The target is a putative restriction endonuclease domain-containing protein from Streptomyces.

Target sequence: MTVPRLAHVRADDENAWMFPPAGGWRFDQVKGLELDFDWELVDGVIAPRAQAGLWQNHVRGRLRGVLEAARAEPYQVVGGQCVMVDERNAPEPDLIVFDHRGLDFFGTECVPVEQVVLVVEVVPPGSRQDQRPLFAPSEVPYYWRVELDREQKLAVHEYWLNADTLSYFPAPSHPVHHDKLVTELPFPVEVDLDALVGF

Starting binder sequence: MSEKDKKTFEIAEETLISILEKNADKLTEAQIKLGKSLLDFSPESYIQASKKDLKILAKFANIFREEFGGDDGEDLMDLLN

This is the structural model for those sequences.
Amino acid sequence: MTVPRLAHVRADDENAWMFPPAGGWRFDQVKGLELDFDWELVDGVIAPRAQAGLWQNHVRGRLRGVLEAARAEPYQVVGGQCVMVDERNAPEPDLIVFDHRGLDFFGTECVPVEQVVLVVEVVPPGSRQDQRPLFAPSEVPYYWRVELDREQKLAVHEYWLNADTLSYFPAPSHPVHHDKLVTELPFPVEVDLDALVGF
Amino acid sequence: MSEKDKKTFEIAEETLISILEKNADKLTEAQIKLGKSLLDFSPESYIQASKKDLKILAKFANIFREEFGGDDGEDLMDLLN
């Protein structure tokens, strides 16, 4: 694949990802790309993903287990899975909850965004990462931002979709969960947040 | 990550910010979005930034500096050695 770019910048294999064509990359152009780092496609840009550390991976795994235990049909839970928003947007959120019906278990590359009901992002302190502007216009009903503070305590910011504005608003009465996450959407979930941190 | 690597990361981040600010009128929308996505790394978090993260940021900053900034400043990939 050739990359339209400024004429004096080399388009060698290692750097080609940095120079999207006019209009940005499309998923079918880049889906086989192997880079030395994790990445996702957002707004036509191959966006590197920072390497997660042990705490982040452990919290994600435990939270996935909580969601797996709480879910009912037709929902499934997966981490490290791209979501097909459109041809220029295949993000890879930390966890998703999705309706599995109709999906080809062995052939699906990215889960169609219209089947996603919850996106969960586990972010380090001070992170500017925010994919709510991507998922709200895609009509994903629920979004959780899980933040670790400087005292090594988790907080879960729960967002609900306003389908009229295609934006998220904090869940009424429980916009932020400290110590214990208790919510009924997308299904009943109750977890001691301190139990997710540490061995 | 070593203290040298942390300092290199900070220099690369500052370089990228400077390039984006000084050259906004010369960058394509996709290049601006890529630069912003690279700034979403959280080097001062409880997560240690990896050598891979540092290499990505340094390569981007160097290539953009060559394109827009001329010859000032240290080659950020040399700092990784």

All structures and binding outcomes here are computed predictions, and none has been tested by experiment.

## Mutant 1: Y46T

The binder swap Y46T leaves predicted affinity about the same. The starting design has no reliable placement on the target, so there are no earlier contacts to compare. In the mutant, T46 in the second helix only grazes target P124 and P125, which seems too little to matter. The starting design remains the current lead.

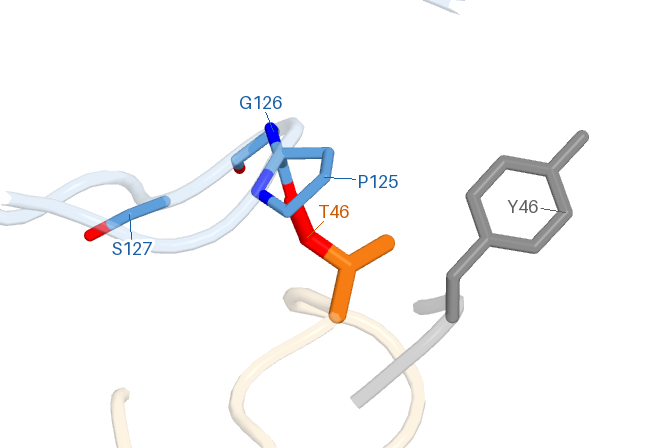
Y46T near target P125, G126 and S127, with the old binder overlaid on the new pose, the old side chain gray, the new one orange and target residues blue. The close-ups each come from a single predicted structure, whose polar contacts are dashed; the description keeps to bonds found in a majority of the models.

## Mutant 2: Q31G and K59Y

With Q31G in the second helix and K59Y in the third, predicted affinity decreases. Neither the current lead nor the mutant docks convincingly, so contacts cannot explain the loss. Glycine tends to loosen a helix, but its effect cannot be separated from that of the tyrosine. Both swaps are dropped.

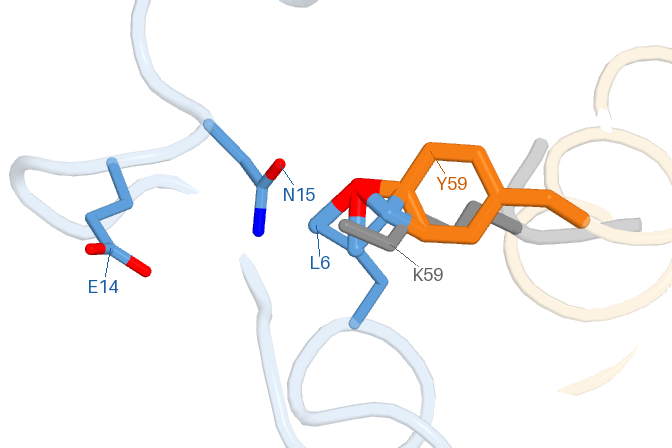
K59Y with target L6, E14 and N15.

## Mutant 3: L39V and K59M

Combining L39V with K59M has a negative predicted effect. Valine, branched close to the backbone, generally suits a helix less well than leucine, and methionine removes the charge at position 59. Either might contribute, but the placement is still too uncertain to say. The starting design stays.

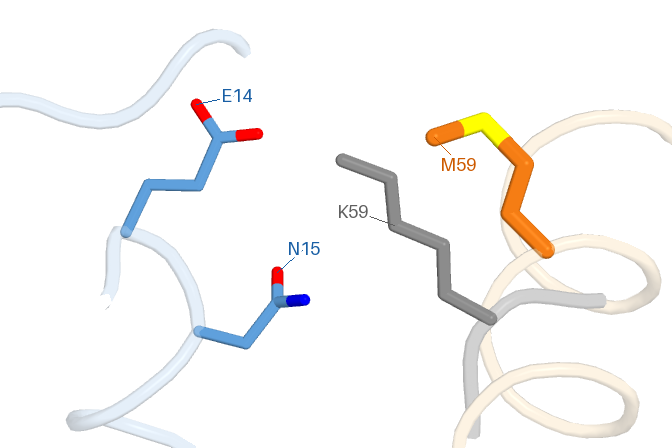
K59M beside target E14 and N15.

## Mutant 4: S37A and F60Y

Predicted affinity increases with S37A and F60Y, and the binder now takes up a well-defined position. Its A37, in the second helix, rests against A47 in a target strand. Its Y60, in the third helix, lies against target W17, M18 and F37.

Alanine favors helices and offers a small nonpolar surface, while tyrosine keeps a ring suited to aromatic and methionine neighbors. Both fit their surroundings, though neither can be credited alone. This mutant becomes the current lead.

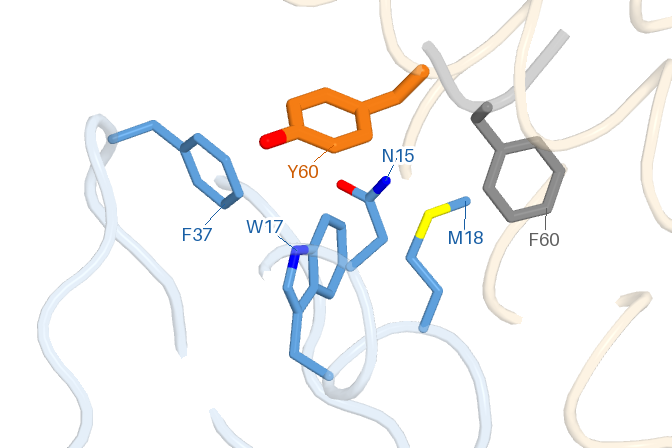
F60Y among target N15, W17, M18 and F37.

## Mutant 5: Y60R

The swap Y60R decreases predicted affinity. The ring that lay against target W17, M18 and F37 gives way to a flexible, charged side chain, and the binder loses its settled position. This largely hydrophobic patch probably compensates poorly for the water that arginine must shed. Y60 is retained.

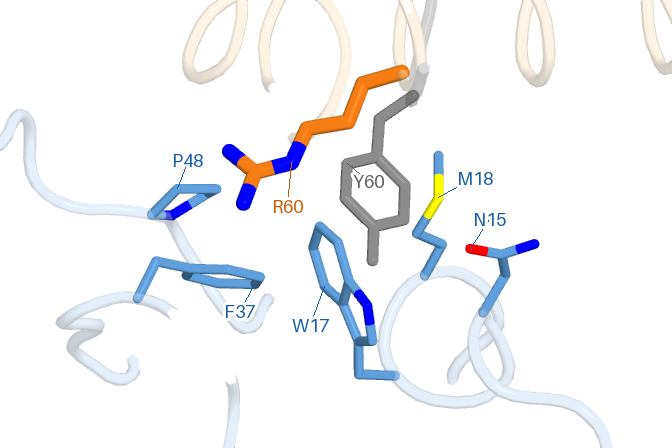
Y60R with target N15, W17, M18, F37 and P48.

## Mutant 6: K59E

For K59E, the predicted effect is negative. Binder K59 only brushes target E14 and N15, yet with glutamate the docking becomes uncertain. A plausible reason is that a negative charge now sits near the acidic E14. The earlier mutants that replaced this lysine also fared worse, though each carried a second swap. The current lead keeps K59.

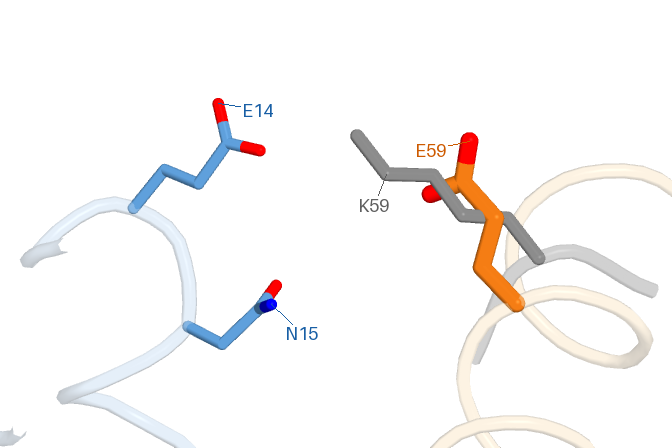
K59E next to target E14 and N15.

## Mutant 7: A37G

Predicted affinity falls when A37G is introduced. The binder's alanine meets target A47 through its methyl group, and without that group no dependable arrangement emerges. Glycine probably costs both the small nonpolar contact and some rigidity in the second helix. Alanine stays.

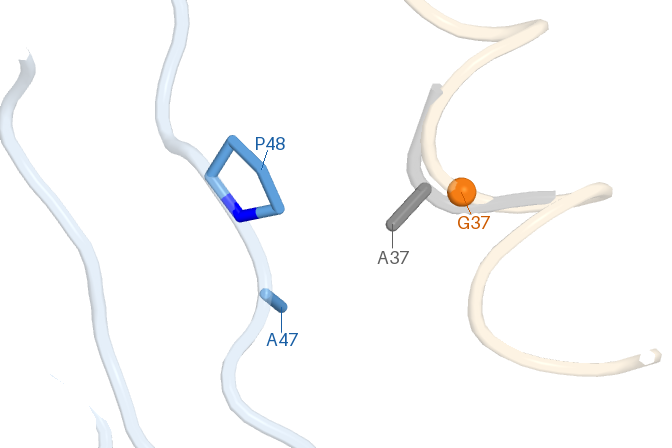
A37G facing target A47 and P48.

## Mutant 8: L34E

L34E has a negative predicted effect. In the current lead, L34 reaches from the second helix to target W17 and M18, the same residues that binder Y60 meets. With glutamate, the placement is no longer reliable. The likely cause is a carboxylate brought against a nonpolar surface, and the swap is discarded.

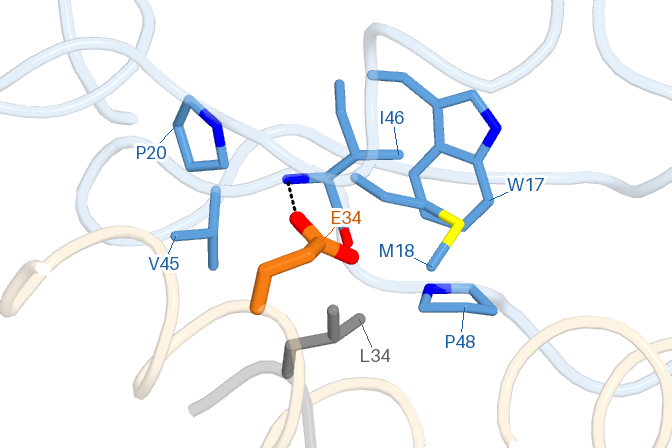
L34E with target W17, M18, P20, V45, I46 and P48.

## Mutant 9: L34R and I56V

The pair L34R and I56V lowers predicted affinity. Arginine puts a charge where leucine met target W17 and M18, and valine shortens the third-helix side chain that leaned on target F37. The mutant has no clear binding position. Both swaps could weaken hydrophobic packing, and their shares are unknown. The current lead is unchanged.

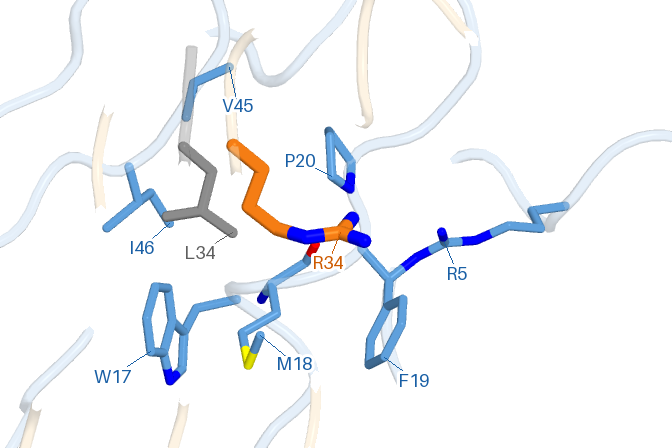
L34R with target W17, M18, F19, P20 and V45.

## Mutant 10: Q48N and Y60Q

Together, Q48N and Y60Q decrease predicted affinity. Binder Q48, in the second helix, has only a glancing contact with target W55, whereas Y60 sits against W17, M18 and F37. The mutant cannot be placed with confidence. Losing the ring is a reasonable suspect, given the result with Y60R, but this pair does not reveal what Q48N does by itself. Neither swap is kept.

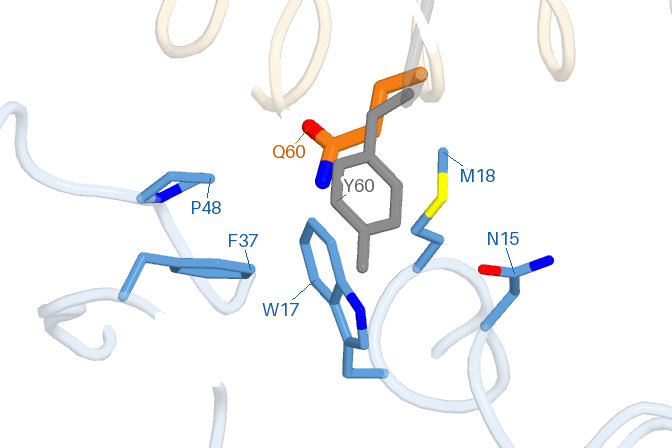
Y60Q among target N15, W17, M18, F37 and P48.

## Mutant 11: K52E and I63T

The predicted effect of K52E with I63T, both in the third helix, is negative. In the current lead, K52 forms a hydrogen bond to the backbone of target D36, and I63 presses against target M18. After the swaps, the docking is in doubt. Glutamate cannot donate a hydrogen bond as lysine does, and threonine is smaller and more polar than isoleucine, so either could be responsible. Both are dropped.

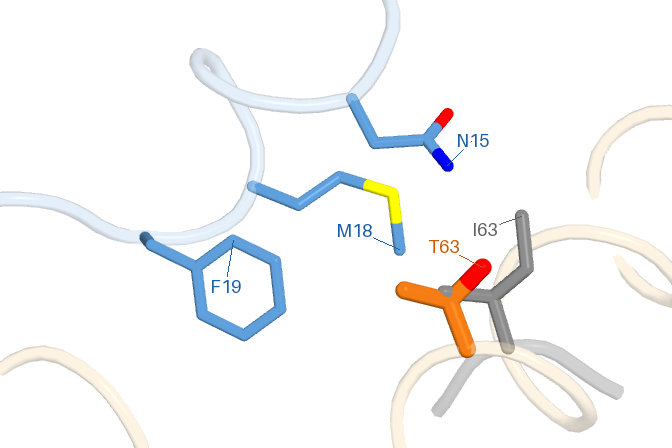
I63T near target N15, M18 and F19.

## Mutant 12: A37T

With A37T, predicted affinity is essentially unchanged. The binder's threonine rests on target A47, as alanine does. Taken with the glycine result, this suggests that the position benefits from a small side chain able to make nonpolar contact, and can accommodate a hydroxyl alongside it. The current lead keeps A37.

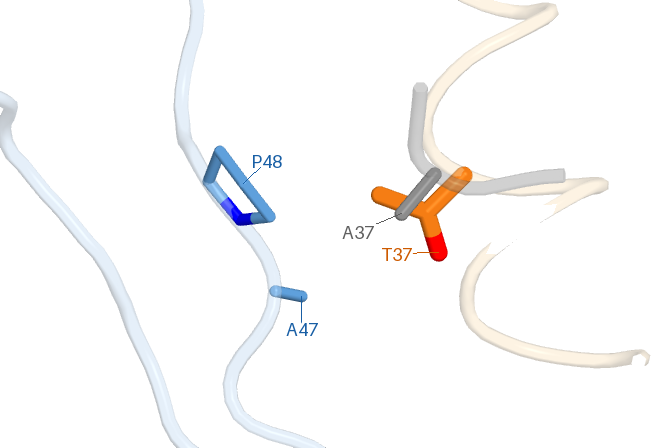
A37T beside target A47 and P48.

## Mutant 13: K59Q and E67V

Predicted affinity decreases sharply with K59Q and E67V. The lysine lies at the fringe of target E14 and N15, while binder E67, further along the third helix, rests against target F19. The mutant has no trustworthy placement.

Although glutamate is charged, its methylene groups can lie along an aromatic ring, and the shorter valine may not reproduce that fit. The lost charge at position 59 may also matter. Neither swap goes forward.

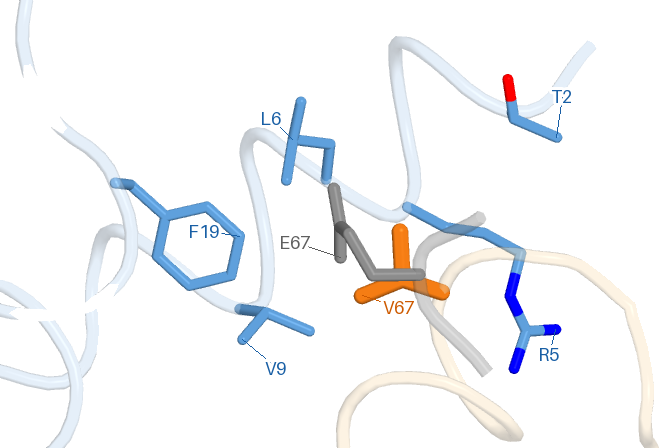
E67V with target T2, R5, L6, V9 and F19.

## Mutant 14: L34E and K52L

Pairing L34E with K52L has a strongly negative predicted effect. Glutamate again replaces the leucine at target W17 and M18, and the new leucine at 52 cannot make lysine's hydrogen bond to the target D36 backbone. The binding position is again unresolved. The drop is larger than for L34E alone, which suggests that losing K52 carries a cost of its own. The current lead stands.

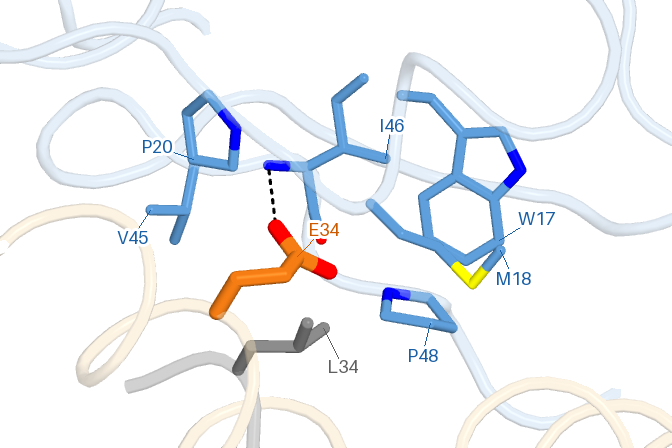
L34E with target W17, M18, P20, V45, I46 and P48.

## Mutant 15: L34M

The swap L34M greatly increases predicted affinity. Methionine preserves the contacts with target W17 and M18 and also reaches V45 in a target strand. Its unbranched, flexible side chain probably follows this surface better than leucine, without the charge of glutamate or arginine.

Elsewhere, binder A30 settles against target P20, and binder S42 gains a backbone hydrogen bond to target R128. Binder K33 comes close to target R88, a pairing of like charges that does not appear to outweigh the gains. This mutant is the new current lead.

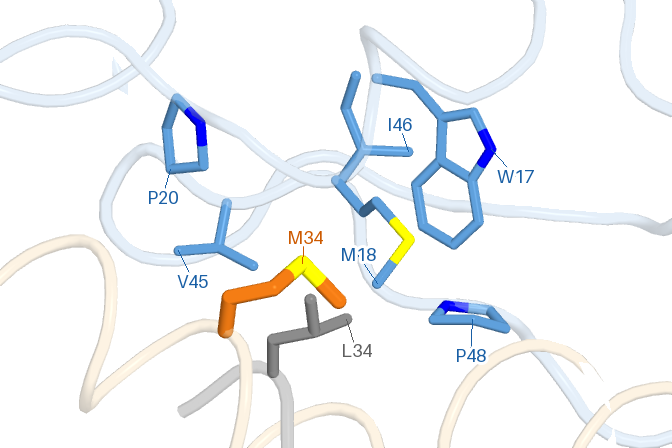
L34M among target W17, M18, P20, V45, I46 and P48.

## Mutant 16: Y46T and F68A

With Y46T and F68A, predicted affinity drops steeply. Position 46 has no persistent contact with the target as either residue. Binder F68, in the third helix, lies against target F19, and alanine loses that contact. Binder S42 and E44 also disengage from target R128, although binder I47 picks up target P125.

The missing aromatic contact is a plausible cause. However, Y46T was neutral only in the poorly docked starting design, so it may play a part here. Both swaps are rejected.

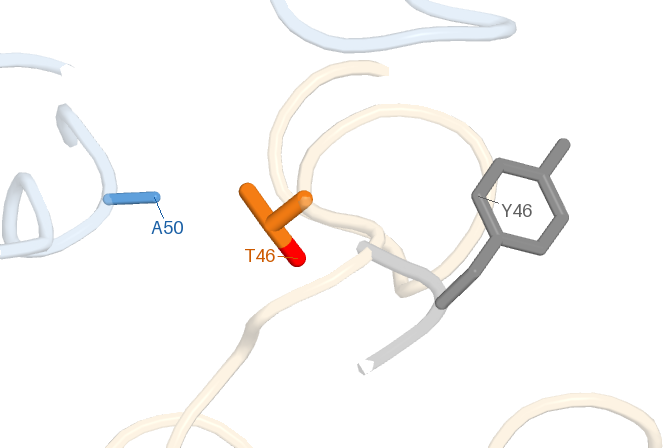
Y46T near target A50, with the old binder overlaid on the new pose.

## Mutant 17: K22N

K22N makes no appreciable difference to predicted affinity. The position is in the binder's first helix, and neither lysine nor asparagine holds a contact with the target, which probably explains the tolerance. Binder Q48 shifts its packing from target W55 to P125 with no evident benefit. The current lead retains K22.

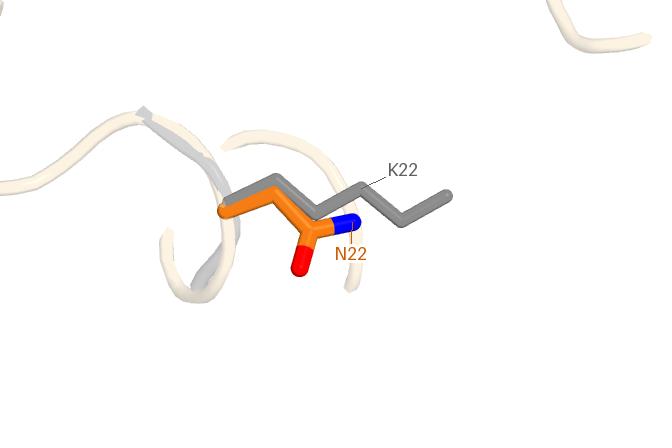
K22N, with no target residue near enough to be shown.

## Mutant 18: P43E and Q48N

The predicted effect of P43E with Q48N, both in the second helix, is strongly positive. The binder's proline has no lasting contact with the target, whereas E43 lies along target R128 and forms a salt bridge with it. Binder Q48 lies against target W55 and is hydrogen bonded to it, while the shorter N48 bonds to the backbone of target Q51 instead.

The neighboring contacts rearrange. Binder E44 gains a hydrogen bond to target S127, and binder I47 meets target P124 and S127. Target R128 gives up its salt bridge with binder E13 and its hydrogen bonds to the backbone of binder L39 and S42. The new set of contacts presumably suits these target loops better, but the gain cannot be divided between the swaps. Both are kept.

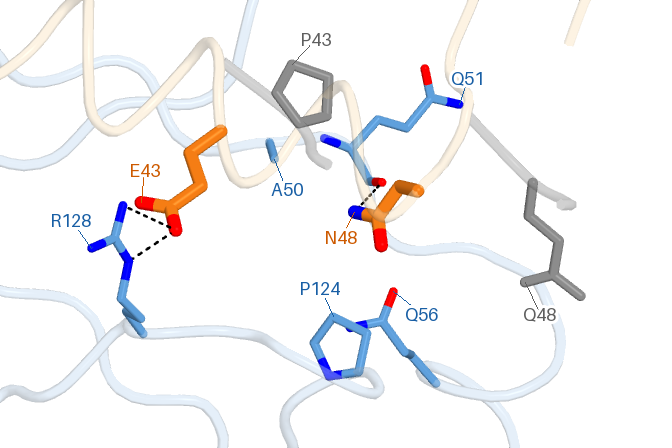
P43E and Q48N with target A50, Q51, Q56, P124 and R128, the old binder overlaid on the new pose.

## What the predictions favor

Mutant 18 is the best design overall. It carries L34M, S37A, P43E, Q48N and F60Y, and it has a confidently modelled interface and far higher predicted affinity than the starting design.

Final binder sequence: MSEKDKKTFEIAEETLISILEKNADKLTEAQIKMGKALLDFSEESYINASKKDLKILAKYANIFREEFGGDDGEDLMDLLN

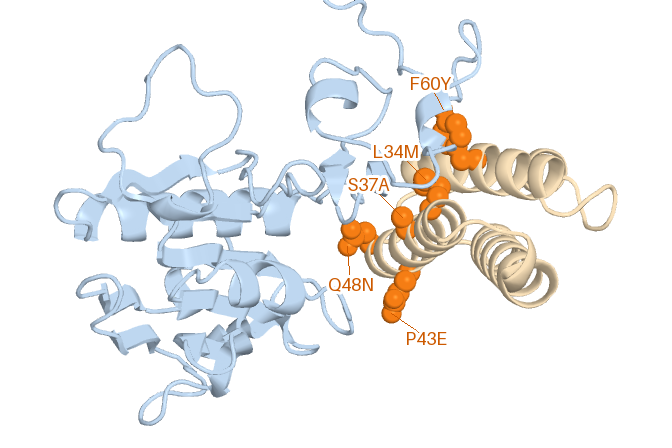
The final complex, with the target pale blue, the binder pale orange and side chains that differ from the start shown as orange spheres.

The predictions favor a hydrophobic face, built from the binder's second and third helices, over target W17, M18, F19, F37 and V45. Binder position 34 does best with flexible, nonpolar methionine, and position 60 with an aromatic ring. Binder I56, I63, F64, E67 and F68 extend this packing. Position 37 suits a small side chain, alanine or threonine, against target A47, while binder F41 covers target P48, R49 and A50.

Around this face, the models favor matched polar groups: an acid at binder 43 for target R128, E44 for target S127, and N48 and D53 for the target Q51 backbone. Binder K33 pairs with target D43, and the lysines at binder 52 and 59 appear worth keeping.

The predictions argue against a charge at binder 34, arginine at 60, glycine at 37 and an acid at 59. Shortening the side chains at 56, 63, 67 or 68 also looks risky, although those swaps appear only in combination with others.